Engineer: The site's most distinctive residue is an arginine near the N terminus of our target, a PIN domain-containing protein from Actinomycetota. The binder is a nanobody, numbered sequentially.

The target is: MNERGRLVVLDASAVLAWLMRERGKEIVDRMLAVAVVPASALTEALYRAVERRHALPAGELYQSLLVAGIAVEAVTEPDAVRAGELIAWSRTHDEDRLHRSLSLGDGLCIAVAERLDLVVTGGDDYWASVPMRVDYAPFR

The starting nanobody is: QVQLVESGGGLVQPRGSLRLSCAASGFTISDYVMSWYRQAPGKEREMVSTILVVLNITNYSDSVKGRFTISRDNAKNTVYLHMNSLKPEDTAVYYCNAQYGFLNPWGQGTQVTVSS

Modelled complex:
Amino acid sequence: MNERGRLVVLDASAVLAWLMRERGKEIVDRMLAVAVVPASALTEALYRAVERRHALPAGELYQSLLVAGIAVEAVTEPDAVRAGELIAWSRTHDEDRLHRSLSLGDGLCIAVAERLDLVVTGGDDYWASVPMRVDYAPFR
Amino acid sequence: QVQLVESGGGLVQPRGSLRLSCAASGFTISDYVMSWYRQAPGKEREMVSTILVVLNITNYSDSVKGRFTISRDNAKNTVYLHMNSLKPEDTAVYYCNAQYGFLNPWGQGTQVTVSS
Repeated sequence: MNERGRLVVLDASAVLAWLMRERGKEIVDRMLAVAVVPASALTEALYRAVERRHALPAGELYQSLLVAGIAVEAVTEPDAVRAGELIAWSRTHDEDRLHRSLSLGDGLCIAVAERLDLVVTGGDDYWASVPMRVDYAPFR
Repeated sequence: QVQLVESGGGLVQPRGSLRLSCAASGFTISDYVMSWYRQAPGKEREMVSTILVVLNITNYSDSVKGRFTISRDNAKNTVYLHMNSLKPEDTAVYYCNAQYGFLNPWGQGTQVTVSS
């Protein structure tokens, strides 16, 4: 490999924190050169930035992420199946977690991280309780 | 002035061990992604190991997994590569690299030679 390789998968909240200069952006900034962003997480981060009236349009935000070094990973059929399992688990165990569950985007992000065997990072403490097959490292 | 200085290379027998050091000055390693690369004669430079220092997240090329370990000492502003079970194919110049944004300094390299 002629490049340094990837170490982490970022969820939408991590990407959005960097785009919108929110708390935790400094930690995310250090990750970008070794980060993978699932296509689903990229979608969510871009539309949320536009909703929050970012000065740049979604396409330019995407180019800034590419310049910063991210790789975008497609979501596959195996990811969809695994995400379904995780989300269903979270909904059948929500009483023990104060009625918290994984969103569609959360499940897909975790599934992609599992397939790539990479640490996943996000801003939701709930993920620490999810029985995922990779480590969770919060960025804030 | 930003600088990376590698040390610890040398001549070693097969199945031997070495520890490489990469001392950083002019910046704090915890702000960076730190990597070891190597280049054998006539080959392209290849990644050996990378560490996201702030979170201590590491990765290794397949050729060194289970034999090499990257580590950090933030107090000494230094990254190490612990190399065990060395093979002749590990013979190369080993380079330390740091990256943060557009900053991408390299060290001068340290030679590792594994010979029978």

Analyst: That is target Arg4, hydrogen-bonded by binder Ser35, Asn97 and Gln99. The binder's CDR2 loop covers a hydrophobic patch, and its CDR1 meets target Arg30. All structures and binding effects here are computed estimates, untested by experiment.

Engineer: Binder Ile57, in CDR2, rests on target Leu7, Val8 and Val119, while Gln99, in CDR3, bonds to Arg4. Does I57V+Q99R outperform the starting sequence?

Analyst: No, it is predicted to underperform. Val57 loses Leu7, Arg99 only grazes target Ala33, and binder Ser35, Met47 and Thr50 release Arg4. Repulsion between the arginines may contribute.

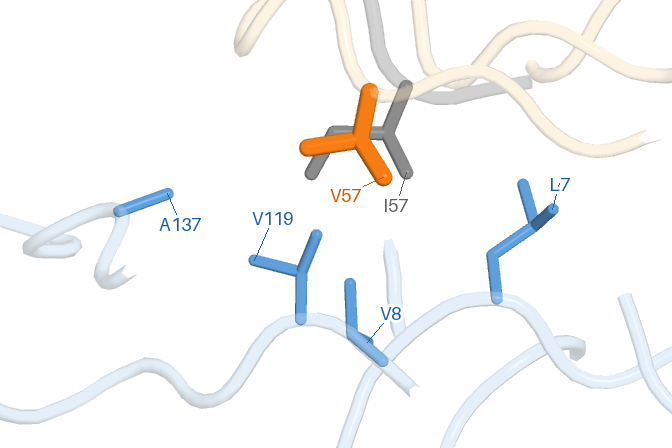
I57V near target Leu7, Val8 and Val119, with the old side chain gray, the new orange and target residues blue. Here and below, any dashes link polar atoms that lie close in one sampled model; the text follows the consensus of the predictions, so the two can differ.

Engineer: Binder Asp31, in CDR1, forms a salt bridge with target Arg30. What does D31T+Q99R do, again replacing Arg4's partner Gln99?

Analyst: It greatly loosens the modelled interaction, leaving no reliable pose. Removing a negative charge and adding a positive one both seem unsuited to this arginine-rich surface.

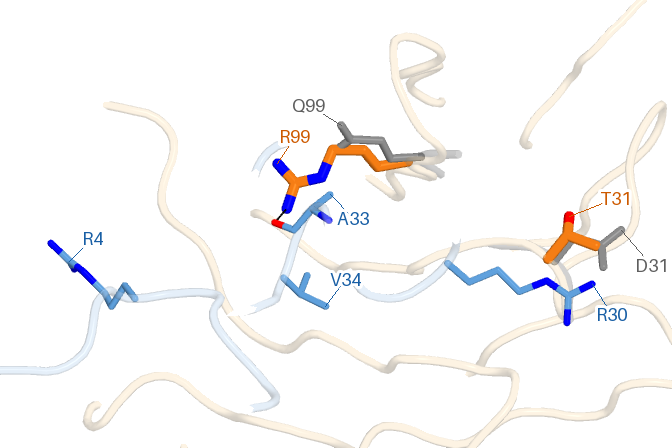
D31T+Q99R near target Arg4, Arg30, Ala33 and Val34.

Engineer: Beside Gln99, binder Tyr100 hydrogen-bonds to target Asp29 and lies against Arg30. Would Q99L+Y100K bind more strongly or weakly?

Analyst: More strongly, by prediction, so it becomes the parent sequence. Leu99 lies against target Arg4 and Ala33, while Lys100 finds no lasting partner. Leucine may suit the arginine's hydrocarbon stem, though neither mutation appears alone.

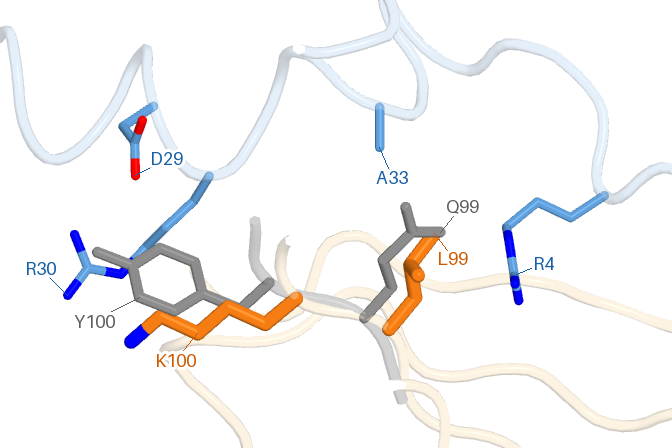
Q99L+Y100K near target Arg4, Asp29, Arg30 and Ala33.

Engineer: S35L+L99P replaces that leucine and CDR1's Ser35, which bonds to target Arg4. Does it beat the parent sequence?

Analyst: No, predicted binding is far weaker, with no dependable placement. Leucine cannot supply serine's hydrogen bond, and proline may distort CDR3.

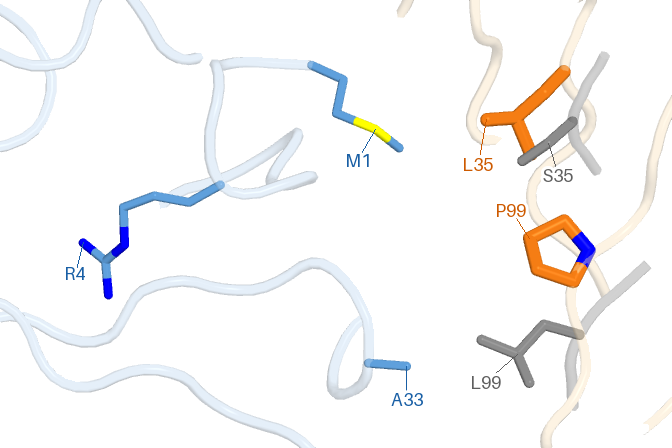
S35L+L99P near target Met1, Arg4 and Ala33.

Engineer: Binder Ile57 now touches target Leu7 and Val119, and Asn59 touches Leu7 and bonds to Arg6's backbone. What does I57D+N59P do?

Analyst: It sharply weakens the computed interaction, and the pose becomes uncertain. Aspartate would put charge on a hydrophobic patch, and proline lacks asparagine's hydrogen-bonding amide.

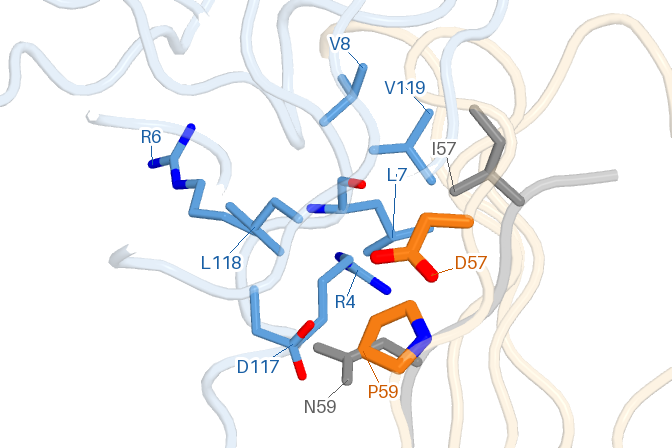
I57D+N59P overlaid on the parent's pose, near target Arg6, Leu7 and Val119.

Engineer: D31N+S35G changes the binder's salt-bridge partner for target Arg30 and a hydrogen-bond partner for Arg4. Stronger or weaker?

Analyst: Much weaker in the prediction, with no trustworthy pose. Asparagine keeps aspartate's shape without its charge, and glycine has no hydroxyl, so both arginines probably lose support.

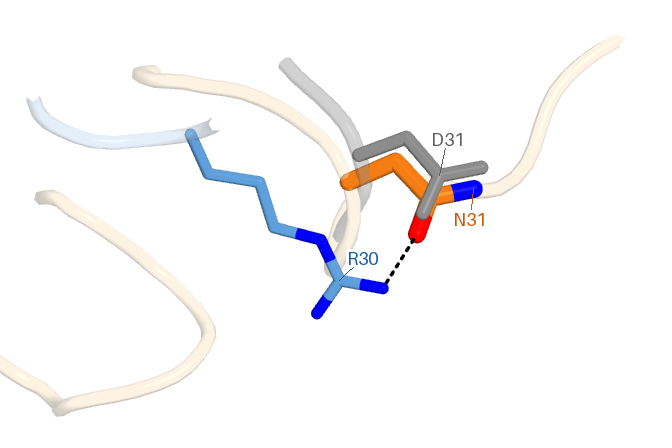
D31N beside target Arg30.

Engineer: In CDR2, Val54 contacts target Arg30, and Ile57 contacts Leu7 and Val119. Is V54Y+I57V an improvement?

Analyst: Yes, it is predicted to outperform, and becomes the parent sequence. Tyr54 spans target Ile27 and Arg30, while Val57 keeps Leu7. Binder Leu52 gains target Val8 and Val34, and Met47 gains a backbone hydrogen bond to Glu3, though Ser35 loses its Arg4 bond. The ring plausibly covers more helix, but the mutations share the credit.

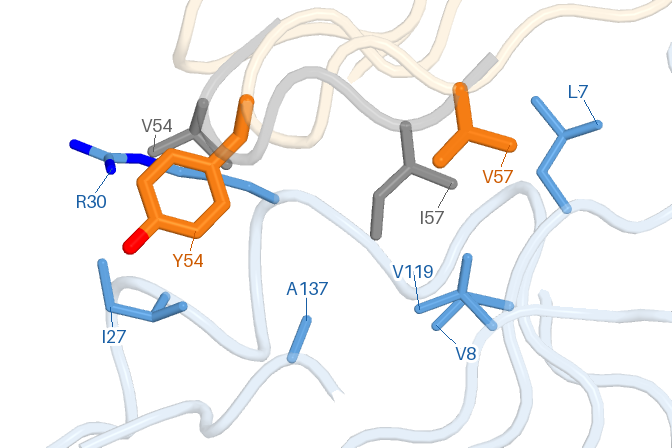
V54Y+I57V near target Leu7, Ile27, Arg30 and Val119.

Engineer: Binder Val33, in CDR1, meets target Val34, and Asn104, in CDR3, brushes Arg4. How does V33W+N104Y affect the interaction?

Analyst: It loosens it greatly in the model, which finds no convincing pose. Tryptophan may be too bulky for that valine-to-valine fit, although tyrosine could also interfere.

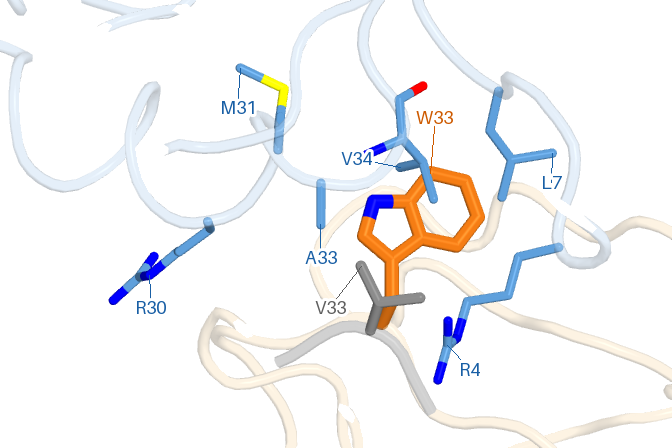
V33W overlaid on the parent's pose, near target Met31, Ala33 and Val34.

Engineer: D31S alone changes the aspartate paired with target Arg30. Would you expect a stronger or weaker binder?

Analyst: A far weaker one, by prediction. Ser31 hardly reaches Arg30, binder Tyr54 loses that arginine too, and Met47 and Asn59 lose hydrogen bonds, though Ser35 regains one. This isolates position 31 and suggests its salt bridge anchors the surrounding contacts.

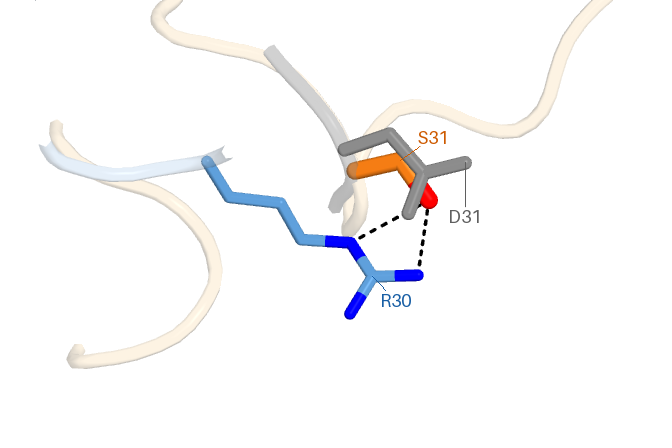
D31S beside target Arg30.

Engineer: Binder Tyr54 lies across target Ile27 and Arg30. Does Y54F outperform it?

Analyst: No, it is expected to underperform. Phe54 touches the same residues, while binder Met47 loses its bond to target Glu3. The hydroxyl seems useful, but the contacts do not show why.

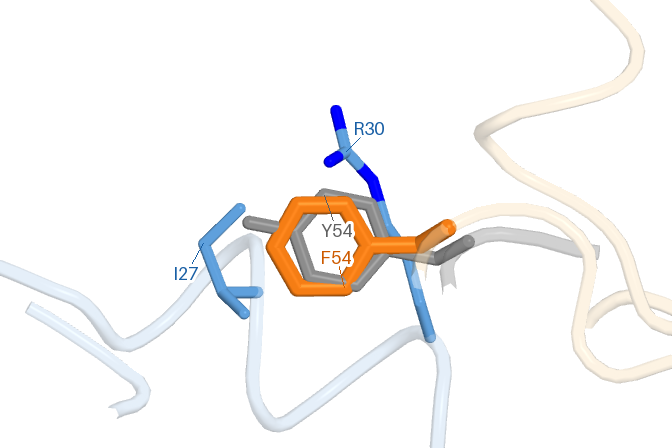
Y54F near target Ile27 and Arg30.

Engineer: Binder Leu52, in CDR2, nestles among target Val8, Met31 and Val34, while Asn104 skims Arg4. What does L52V+N104M do?

Analyst: Predicted binding falls steeply, and no pose is credible. Valine may be too short to fill the hydrophobic hollow, though methionine's part is unresolved.

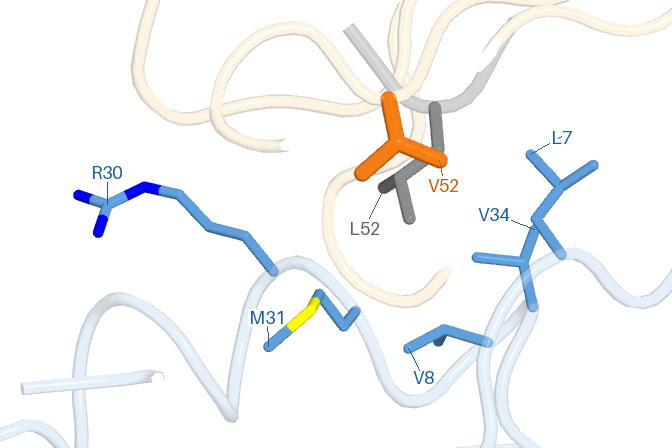
L52V near target Val8, Met31 and Val34.

Engineer: L52Y+Y54K replaces that same leucine and the ring over target Ile27 and Arg30. Stronger or weaker?

Analyst: Far weaker, as modelled, without a settled pose. Tyrosine could overfill the hollow, and lysine brings positive charge toward Arg30.

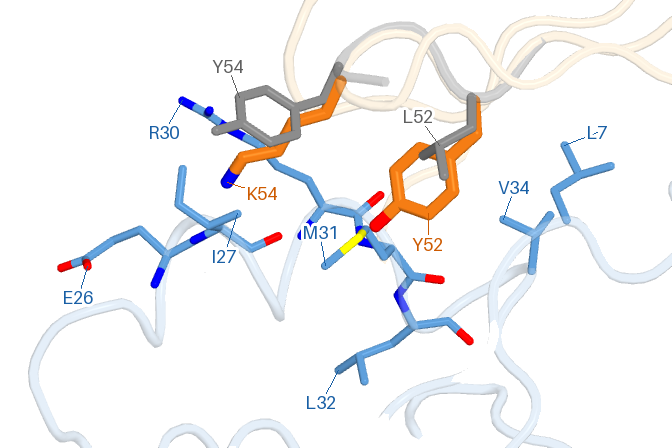
L52Y+Y54K overlaid on the parent's pose, near target Ile27, Arg30, Met31 and Val34.

Engineer: Binder Thr58, in CDR2, only grazes target Leu7. Does T58F do better than the parent sequence?

Analyst: Yes, predicted binding improves, and this variant is the new parent sequence. Phe58 also just grazes Leu7, and binder Met47 loses its bond to target Glu3, so that bond looks dispensable. The contacts leave the gain unexplained.

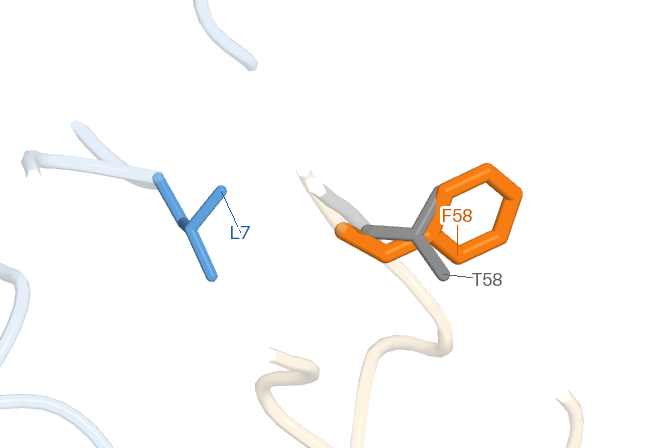
T58F beside target Leu7.

Engineer: Binder Leu55, in CDR2, touches target Met31 and Ala137, and Asp31 still pairs with Arg30. What does D31S+L55F do?

Analyst: It greatly weakens the computed interaction, with no reliable placement. Losing the salt bridge could be enough, given D31S alone, so this says little about phenylalanine.

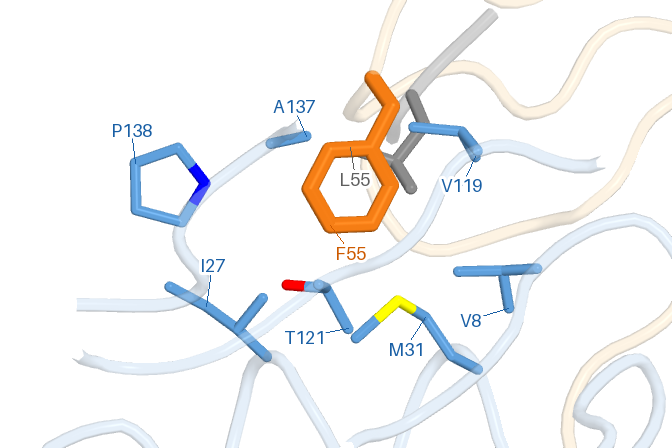
L55F near target Ile27, Met31 and Ala137.

Engineer: Binder Ser35 and Asn104 now make only glancing contact with target Arg4. Would S35G+N104Q be stronger or weaker?

Analyst: Much weaker by prediction, and the pose is uncertain. Such light contacts do not explain that, though glycine might destabilize the binder's own strand.

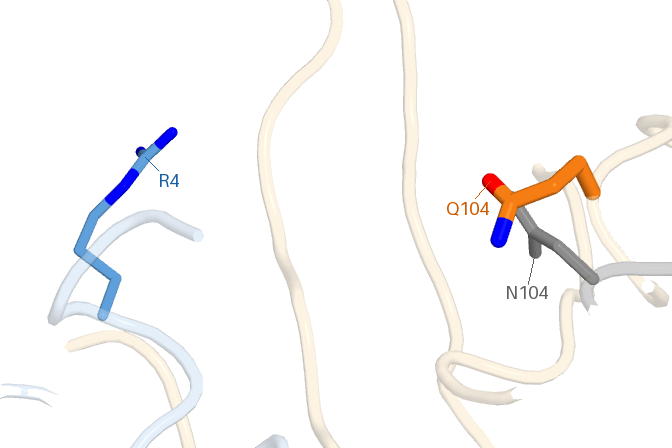
N104Q beside target Arg4.

Engineer: Binder Val33 sits against target Val34, and Tyr54 against Ile27 and Arg30. Does V33I+Y54K outperform the parent sequence?

Analyst: No, it is predicted to do far worse, with no dependable pose. Lysine may again repel Arg30, or isoleucine may crowd Val34.

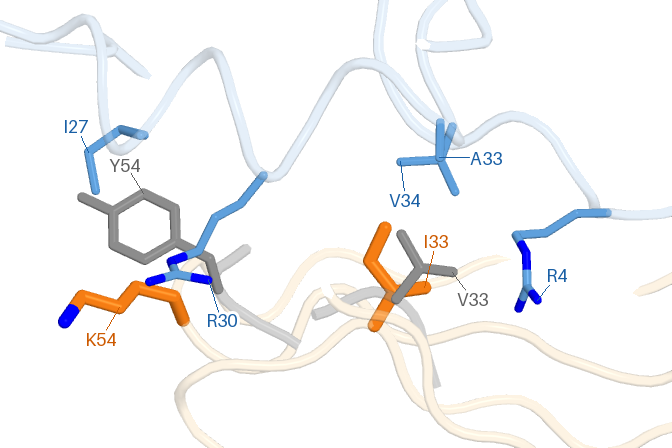
V33I+Y54K near target Ile27, Arg30 and Val34.

Engineer: What does L55F do alone, where binder Leu55 touches target Met31 and Ala137?

Analyst: It loosens the modelled interaction. Phe55 keeps both partners and adds target Ile27 and Thr121, so more contact need not mean better binding. The ring may fit less comfortably than leucine.

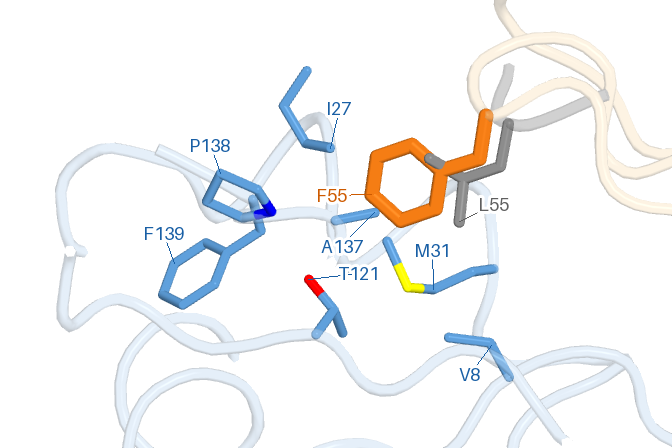
L55F near target Ile27, Met31, Thr121 and Ala137.

Engineer: Which design comes out best overall?

Analyst: The one carrying V54Y+I57V+T58F+Q99L+Y100K. It is predicted to bind far better than the starting nanobody, with a confidently modelled interface.

Its sequence is: QVQLVESGGGLVQPRGSLRLSCAASGFTISDYVMSWYRQAPGKEREMVSTILVYLNVFNYSDSVKGRFTISRDNAKNTVYLHMNSLKPEDTAVYYCNALKGFLNPWGQGTQVTVSS

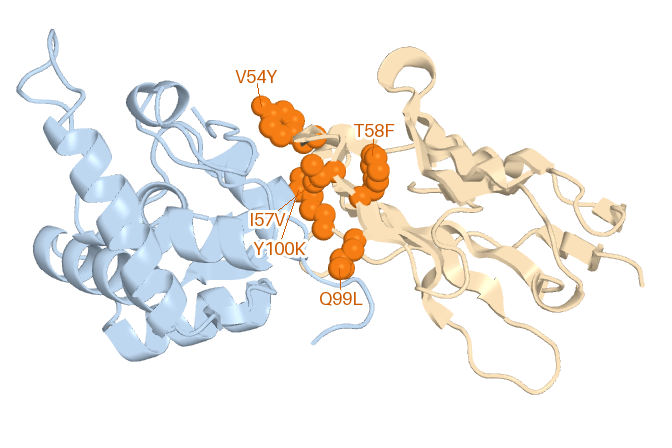
The final complex, with the target pale blue, the binder pale orange and side chains differing from the start as orange spheres.

Engineer: What does this target want from a binder?

Analyst: The predictions favor a negative charge at binder position 31 for target Arg30, with tyrosine at 54 covering Arg30 and Ile27. They favor moderately sized aliphatic residues on the hydrophobic patch: binder Val33 against target Val34, Leu52 among Val8, Met31 and Val34, Leu55 against Met31 and Ala137, and Val57 over Leu7 and Val119. Around target Arg4, the best design hydrogen-bonds through Asn97 and Asn59 and packs through Met47, Thr50 and Leu99. Binder Phe58 also helps, for unclear reasons.

They argue most directly against removing the charge at 31 or putting phenylalanine at 54 or 55. From paired mutations, and so less certainly, they also disfavor positive charge facing either arginine, aspartate at 57, proline at 59 or 99, resizing 33 or 52, and replacing Ser35 or Asn104.